# Editing an antibody Fv against a small CPxCG-related zinc finger protein from Halobacteriales

Target: MDCATCGGDTLLVSAPDLGAYLPGEPETVSVCRSCLSVAPAETEPTDDRTAVAALSTGLPDDPDTALALALFVTLCESLALYRSEIEVLVERIERAGVDPLSALDYLQEDPALDLALDVERRRHQLVQLLD

Starting Fv (heavy and light residues are prefixed H: and L: and numbered sequentially along each chain; target residues have no prefix): VH: EVQLVESGGGLVQPGGSLRLSCVASGLTFDDYFMSWVRQAPGKGLEWVSAISSGGGRSYYSDSVKGRFTISRDSSMNTLYLQMDSLRVEDTAVYFCARLDELESDDSFSLSIVLGYWGQGTLVTVSS VL: QSVVTQPPSVSAAPGQKVTISCSGGSFDFVNFKFSWYQQLPGTAPKLLIYDDSSRPSGIPDRFSGSKSGTSATLDITGLQTGDEADYYCGTFDLSLFASVFGGGTKLTVL

Here is the predicted structure of the unmutated complex.
Amino acid sequence: MDCATCGGDTLLVSAPDLGAYLPGEPETVSVCRSCLSVAPAETEPTDDRTAVAALSTGLPDDPDTALALALFVTLCESLALYRSEIEVLVERIERAGVDPLSALDYLQEDPALDLALDVERRRHQLVQLLD
Amino acid sequence: EVQLVESGGGLVQPGGSLRLSCVASGLTFDDYFMSWVRQAPGKGLEWVSAISSGGGRSYYSDSVKGRFTISRDSSMNTLYLQMDSLRVEDTAVYFCARLDELESDDSFSLSIVLGYWGQGTLVTVSS
Amino acid sequence: QSVVTQPPSVSAAPGQKVTISCSGGSFDFVNFKFSWYQQLPGTAPKLLIYDDSSRPSGIPDRFSGSKSGTSATLDITGLQTGDEADYYCGTFDLSLFASVFGGGTKLTVL
């Protein structure tokens, strides 16, 4: 299945806990191997959630936190509209011991990834939004 | 081509109820925050309500809070406004609108606008 | 609670320029970004300007917006009879998650 954002290959993983952040409350999500975009999927999962954490050394080893971070990257494309969801995700990621802004910086530098975000610009905006 | 089509308006007595619908086409409905805006006859625009793309968060103006309920149905590509305990001052044309987040190249600021509007449906509350 | 004020009406002849202001003594114009909407008679509003001065695709450059610390302004040059409409300034309050509109200005092209 091709990523709608960048055309890259996707993982299909079980993520019922992320359903509240996505249209249709999906049980399965796609995660793009290249840009980390998270989207609803209607098919059964074909990949283990640990495959998401393995996409980059900048992602946490914990699959739940890696998925939450991938969704955070996705929602940052519409930062002001998703302010409330982003605040909840940030708290969740921080409680797992990860700084989301530092994680964005590491992901931007990973040559295996090609994020759609302007990370420097979004980082500045996130600091202002989350104050 | 994006189209938003409202329906469900009509004449109702004070204290009555109506449900407005807005059917969306030409867009991926589930991707967008949606809003209701109303305009009393001969008056300006007044924001009423907004709902998140997933439907998990809803927002209301103080003038309608507790009486109106916004909702959406992704299978029908439809936005709803349930209006209860209607008052004469609720008389207006009700517009469905799509929220867009826009930015310019040299600004870190983010602008939320009502990028697309339906043609509206008239609600008249009169005894 | 009338946070933003517009003149109720303006008029000018075809080919001329008009300026529509959007102001309010207590509103923080520095920290809010303004948009402008055109509502032609009998129709829904349409977005003309966002982010104080940016035009969406398809809006001609004879429509221009600007903002100072005390007001937002829409300028329309080369007036046409088809520009006769109501014009609304607006902003979005992120803390309330609410759209805020000015009272509107009726433009008559004489």

All structures and binding changes here are computed predictions, unconfirmed by measurement.

1. The first variant changes H:aspartate 100 to tryptophan and H:aspartate 105 to alanine, both in CDR-H3. H:Asp100 has no steady target contact, and H:Asp105 only grazes Arg121. The predicted interface binds far worse than the starting design, which remains the template for further edits. No reliable pose emerges, so the cause is unclear.

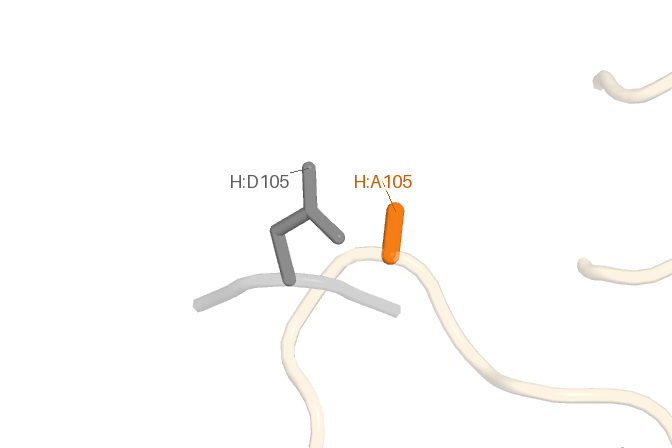
H:aspartate 105 to alanine, with the old side chain gray, the new one orange, and no target residue (blue in other close-ups) near enough to draw. In every panel, a dashed line is a polar contact in that particular model; a bond that most other predictions lack is treated as absent in the text.

2. Next come H:phenylalanine 108 to tyrosine and H:isoleucine 112 to methionine. H:Phe108 packs against Arg121 and His124, and its backbone hydrogen-bonds to Gln125; H:Ile112 rests on Ala80 and Leu81. Computationally, this variant compares very unfavorably with the template. The model cannot place it confidently, and neither edit can be singled out.

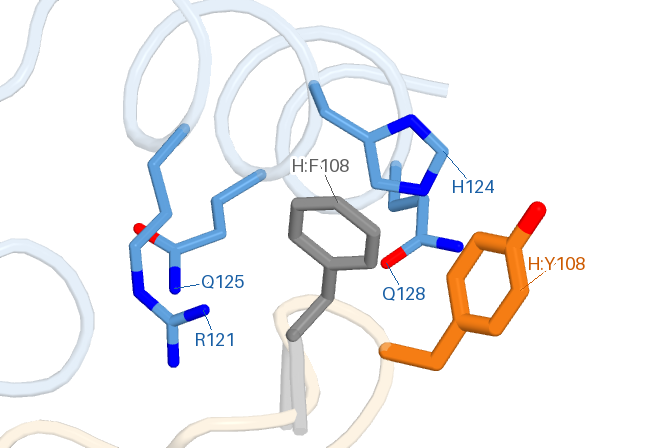
H:phenylalanine 108 to tyrosine, overlaid on the template's pose beside Arg121, His124, Gln125 and Gln128.

3. This variant pairs H:isoleucine 112 to valine, at the Ala80 and Leu81 contact, with L:asparagine 31 to leucine, at a position without steady contact. If tested, it should come out ahead, and it becomes the template. H:Val112 brushes the same residues and L:Leu31 brushes Gln128. L:Phe32 gains packing on Ala80 and L:Leu94 on Arg83, although H:Glu103 loses its salt bridges to Arg121 and Arg122. Closer light-chain packing may explain the gain, which belongs to the pair.

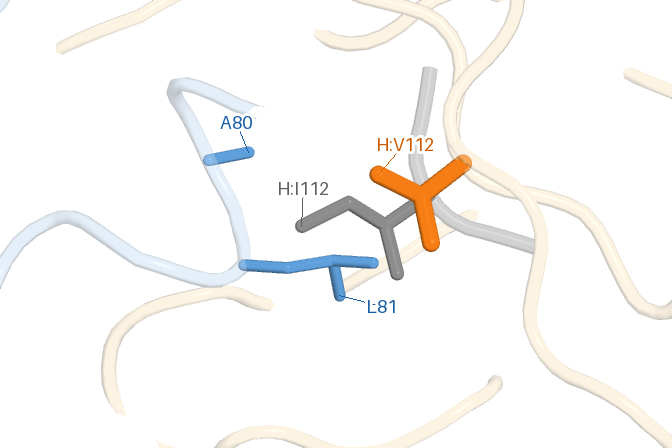
H:isoleucine 112 to valine, beside Ala80 and Leu81.

4. The edits are H:serine 104 to glutamine and H:phenylalanine 108 to histidine. The serine's backbone hydrogen-bonds to Arg121, and the phenylalanine now lies against Gln128. The predicted verdict is destabilizing for binding. H:Gln104 loses the bond, and H:His108 only skims His124, Gln125 and Gln128. These losses seem to outweigh the return of H:Glu103's salt bridges.

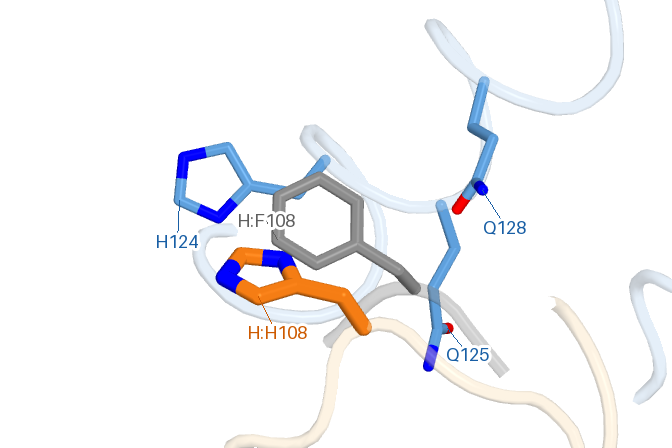
H:phenylalanine 108 to histidine, near His124, Gln125 and Gln128.

5. Here H:serine 53 to glycine accompanies H:aspartate 106 to glutamate. H:Ser53, in CDR-H2, hydrogen-bonds to Tyr82, while H:Asp106 lightly touches Arg121 and Gln125. Together the edits push predicted binding downward. H:Gly53 merely grazes Pro23, and H:Glu106 has no steady partner. Losing the Tyr82 bond is a plausible cause, and again H:Glu103's restored salt bridges do not compensate.

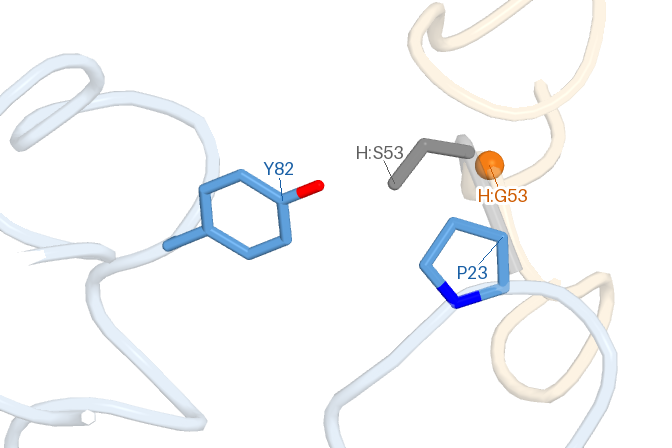
H:serine 53 to glycine, with Pro23 and Tyr82.

6. A single edit, H:arginine 57 to tyrosine, replaces a residue that packs on Ser84 and Glu85 and forms a salt bridge with the latter. Carrying it, the binder is improved in predicted binding and becomes the template. H:Tyr57 keeps the packing without the charge. H:Tyr59 gains a hydrogen bond to Ser84, H:Leu99 packs on Leu81, and H:Glu103 pairs with Arg121. A flat ring probably seats this loop better than flexible arginine, whose salt bridge may be worth little in competition with water.

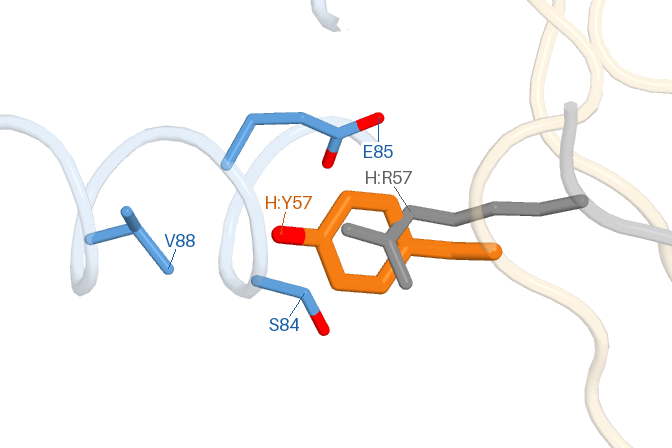
H:arginine 57 to tyrosine, beside Ser84, Glu85 and Val88.

7. Neither residue in the next pair, H:glycine 55 to leucine and L:aspartate 52 to asparagine, has a steady target contact. The variant's modelled interface binds better, and both edits enter the template. The pose shifts, and H:Leu55 lightly touches a largely nonpolar patch that includes Leu22, Pro23, Val38, Ala39, Pro40, Leu71 and Leu75. H:Ser52 and the H:Ser53 backbone now hydrogen-bond to Tyr82, while H:Tyr57 and H:Tyr59 leave Ser84. Since L:Asn52 remains out of contact, the leucine is the likelier contributor, though it is never tried alone.

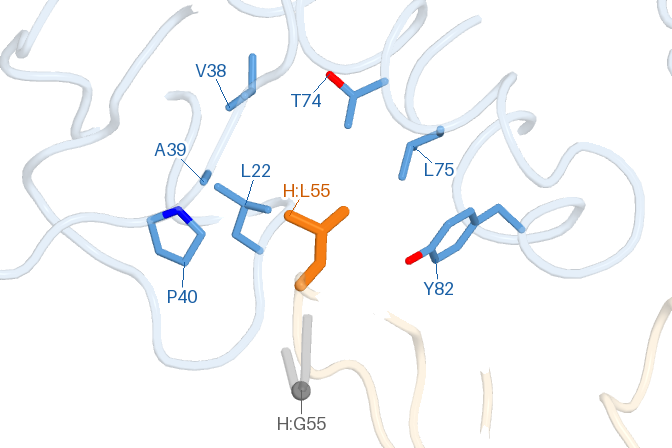
H:glycine 55 to leucine, among Leu22, Val38, Ala39, Pro40, Thr74, Leu75 and Tyr82.

8. Back in CDR-H3, H:serine 107 to proline and H:serine 109 to leucine replace two residues without steady contacts. Computationally, the variant binds unfavorably compared with the template. Both new residues form backbone hydrogen bonds to Gln125, and H:Pro107 packs on Arg121. However, H:Phe108 leaves Arg121, H:Glu101 loses its salt bridge to Arg122, and H:Tyr57 no longer packs on Tyr21. The new contacts appear to cost more useful ones.

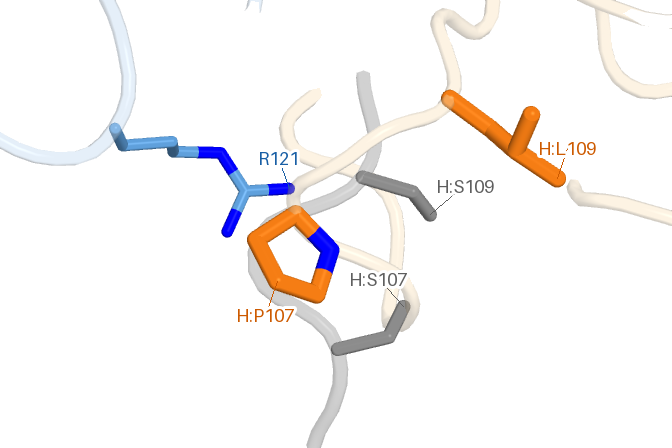
H:serine 107 to proline and H:serine 109 to leucine, near Arg121.

9. This variant combines H:serine 53 to glycine with H:phenylalanine 108 to aspartate. The serine's backbone bonds to Tyr82; the phenylalanine packs on Arg121 and His124, with a backbone bond to Gln125. If tested, it should come out far behind the template. The pose moves, H:Gly53 just brushes Pro23, H:Ser52 releases Tyr82, and H:Asp108 makes only a hydrogen bond to His124. Disturbing both loops probably explains the drop.

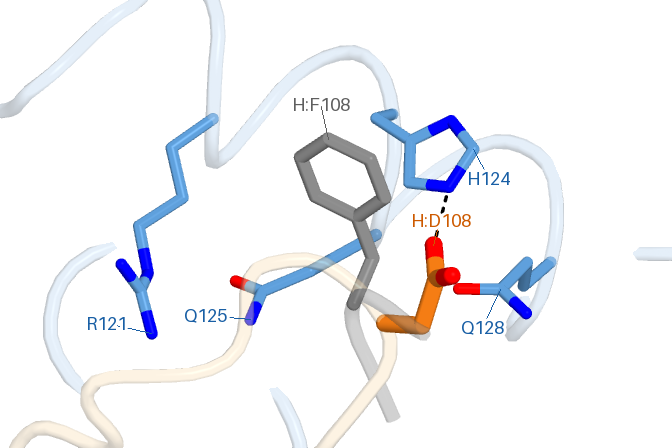
H:phenylalanine 108 to aspartate, with Arg121, His124, Gln125 and Gln128.

10. Now H:serine 107 to proline is made alone, at a position lacking steady contact. The computed verdict is destabilizing. H:Pro107 gains a backbone bond to Gln125, but H:Phe108 again loses its packing on Arg121. Proline restricts the backbone and may pull the neighboring ring out of place, which would also fit variant 8.

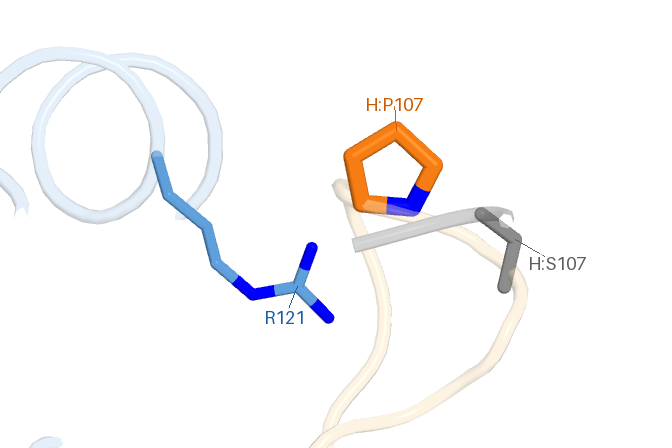
H:serine 107 to proline, near Arg121.

11. The edit L:phenylalanine 32 to valine shrinks a residue that, in the current pose, no longer holds the target. Predicted binding barely moves, and the template stays. L:Val32 makes no steady contact either, so the ring seems dispensable here.

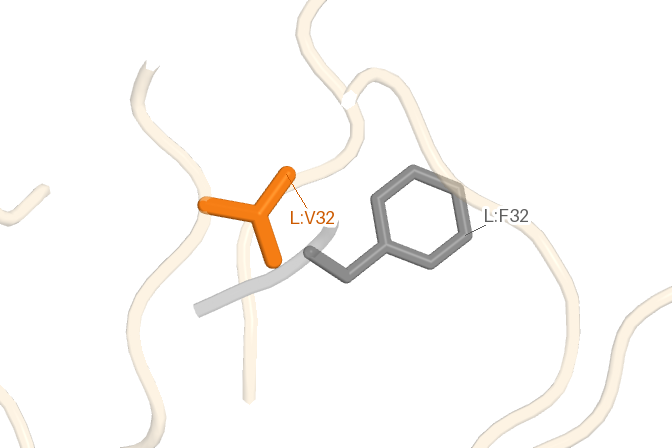
L:phenylalanine 32 to valine, with no target residue close enough to draw.

12. The edits are H:glycine 56 to serine and H:tyrosine 57 to alanine. H:Gly56 grazes Pro23. H:Tyr57 now packs on Tyr21, Leu22, Pro23, Tyr82 and Glu85 and hydrogen-bonds to the Tyr21 backbone. Carrying both edits, the binder is greatly impaired in predicted binding. Neither replacement keeps a steady contact, the pose shifts, and H:Ser52 and H:Ser53 lose Tyr82. Removing the ring is the likely cause, although serine might also strain a turn suited to glycine.

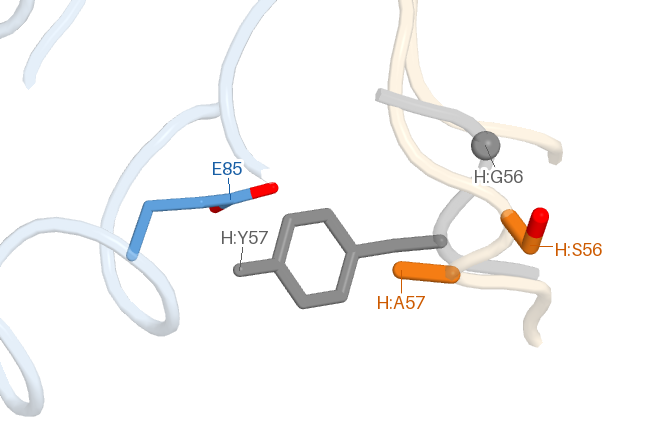
H:tyrosine 57 to alanine and H:glycine 56 to serine, near Glu85.

13. Next are H:serine 52 to glycine and H:leucine 55 to phenylalanine. The serine packs on and hydrogen-bonds to Tyr82, while the leucine sits lightly on the nonpolar patch. The predicted interface binds far worse. H:Phe55 packs against Pro26, Val29, Val38, Ala39, Pro40 and Leu71, but H:Gly52 has no steady contact, H:Ser53 loses Tyr82, and H:Tyr57 loses Tyr21. The bulkier ring, the missing hydroxyl, or both may unseat CDR-H2.

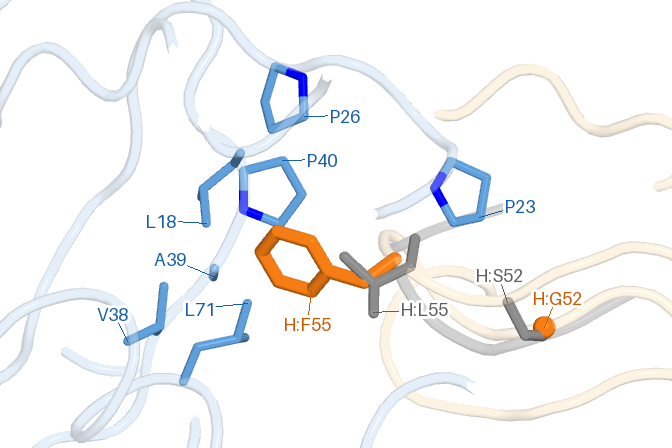
H:leucine 55 to phenylalanine and H:serine 52 to glycine, with Leu18, Pro23, Pro26, Val38, Ala39, Pro40 and Leu71.

14. This variant isolates H:phenylalanine 108 to aspartate, removing the ring that lies on Arg121 and His124. Computationally, it compares very unfavorably with the template. H:Asp108 hydrogen-bonds to His124 but forms no salt bridge with Arg121, and the bond between H:Glu101 and Arg122 disappears. This edit alone could account for variant 9. The site apparently needs a nonpolar face more than a complementary charge.

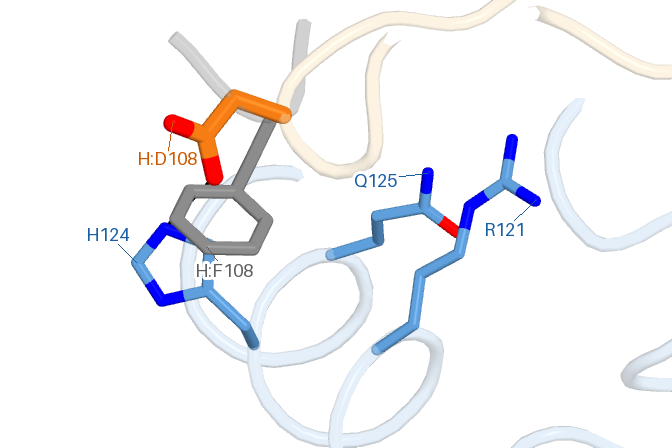
H:phenylalanine 108 to aspartate, beside Arg121, His124 and Gln125.

15. The edit is H:glutamate 101 to isoleucine. H:Glu101 packs along Ser78 to Leu81, hydrogen-bonds to the backbone of Leu79, Ala80 and Leu81, and forms a salt bridge with Arg122. If tested, the variant should fall far behind the template. H:Ile101 retains only the Leu81 packing, and H:Ser104 and H:Phe108 lose Arg121. The carboxylate probably anchors CDR-H3 by accepting bonds from backbone NH groups, which a hydrocarbon cannot do.

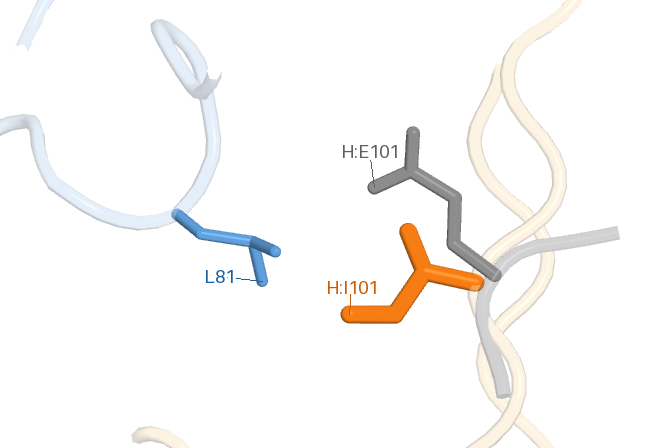
H:glutamate 101 to isoleucine, beside Leu81.

16. The edit L:serine 95 to threonine adds a methyl group to a residue that skims Arg83 and Ser84. The predicted verdict is roughly neutral, so the template is kept. L:Thr95 makes the same light contacts, suggesting room at this edge. H:Ser52 loses its hydrogen bond to Tyr82 without evident cost.

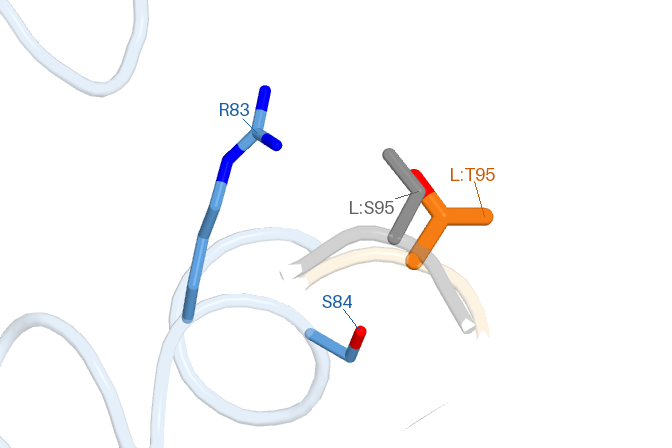
L:serine 95 to threonine, near Arg83 and Ser84.

17. The edit H:tyrosine 57 to tryptophan enlarges the ring that bonds to the Tyr21 backbone and packs between Tyr21 and its neighbors, Tyr82 and Glu85. It pushes predicted binding downward. H:Trp57 packs on the same residues but loses the backbone bond, while H:Tyr59's packing on Glu85 and H:Glu103's salt bridge to Arg122 also go. Tyrosine's size and hydroxyl together seem to suit this site.

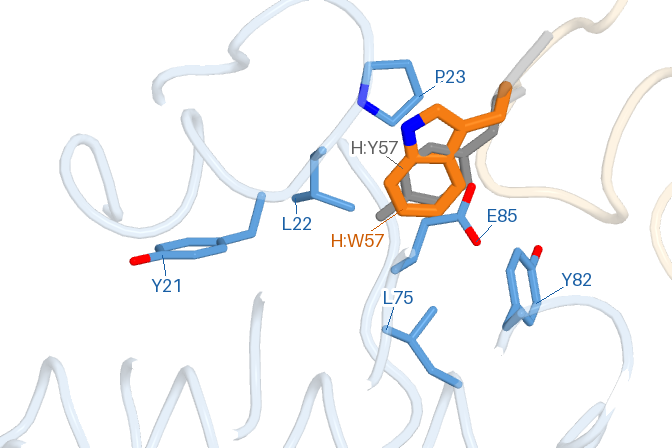
H:tyrosine 57 to tryptophan, among Tyr21, Leu22, Pro23, Leu75, Tyr82 and Glu85.

The best design is variant 7, which carries H:Leu55, H:Tyr57, H:Val112, L:Leu31 and L:Asn52. It is predicted to bind far better than the start, with a confidently modelled interface.

Its sequence: VH: EVQLVESGGGLVQPGGSLRLSCVASGLTFDDYFMSWVRQAPGKGLEWVSAISSGLGYSYYSDSVKGRFTISRDSSMNTLYLQMDSLRVEDTAVYFCARLDELESDDSFSLSVVLGYWGQGTLVTVSS VL: QSVVTQPPSVSAAPGQKVTISCSGGSFDFVLFKFSWYQQLPGTAPKLLIYDNSSRPSGIPDRFSGSKSGTSATLDITGLQTGDEADYYCGTFDLSLFASVFGGGTKLTVL

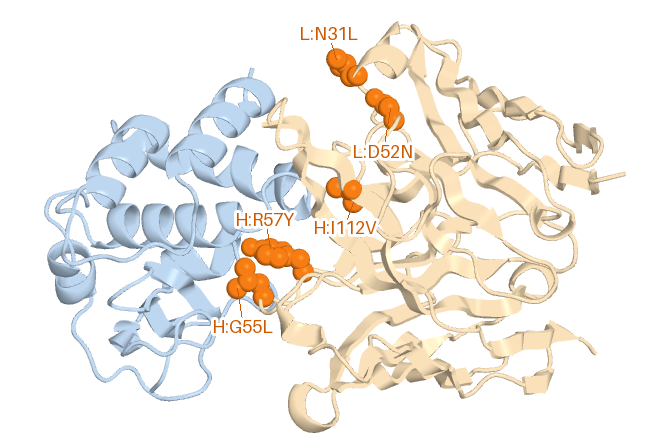
The whole final complex, with the target pale blue, the binder pale orange, and side chains that differ from the start as orange spheres.

For this target, the predictions favor glutamate at H:101 to hold the Leu79 to Leu81 backbone and Arg122, phenylalanine at H:108 against Arg121 and His124, and tyrosine at H:57 against Tyr21, Pro23 and Tyr82. Single edits support each choice. Paired edits suggest keeping serines at H:52 and H:53 beside Tyr82, and leucine at H:55 over the nonpolar patch. In the model, H:Phe33, H:Leu110, H:Val112, L:Phe92, L:Leu94 and L:Phe97 provide a hydrophobic surround for Ala80 and Leu81, while L:32 and L:95 tolerate the edits tried.

The predictions argue against a hydrocarbon at H:101, aspartate at H:108, proline at H:107 and tryptophan at H:57. They also discourage accepting a new salt bridge or extra packing when it comes at the expense of these main contacts.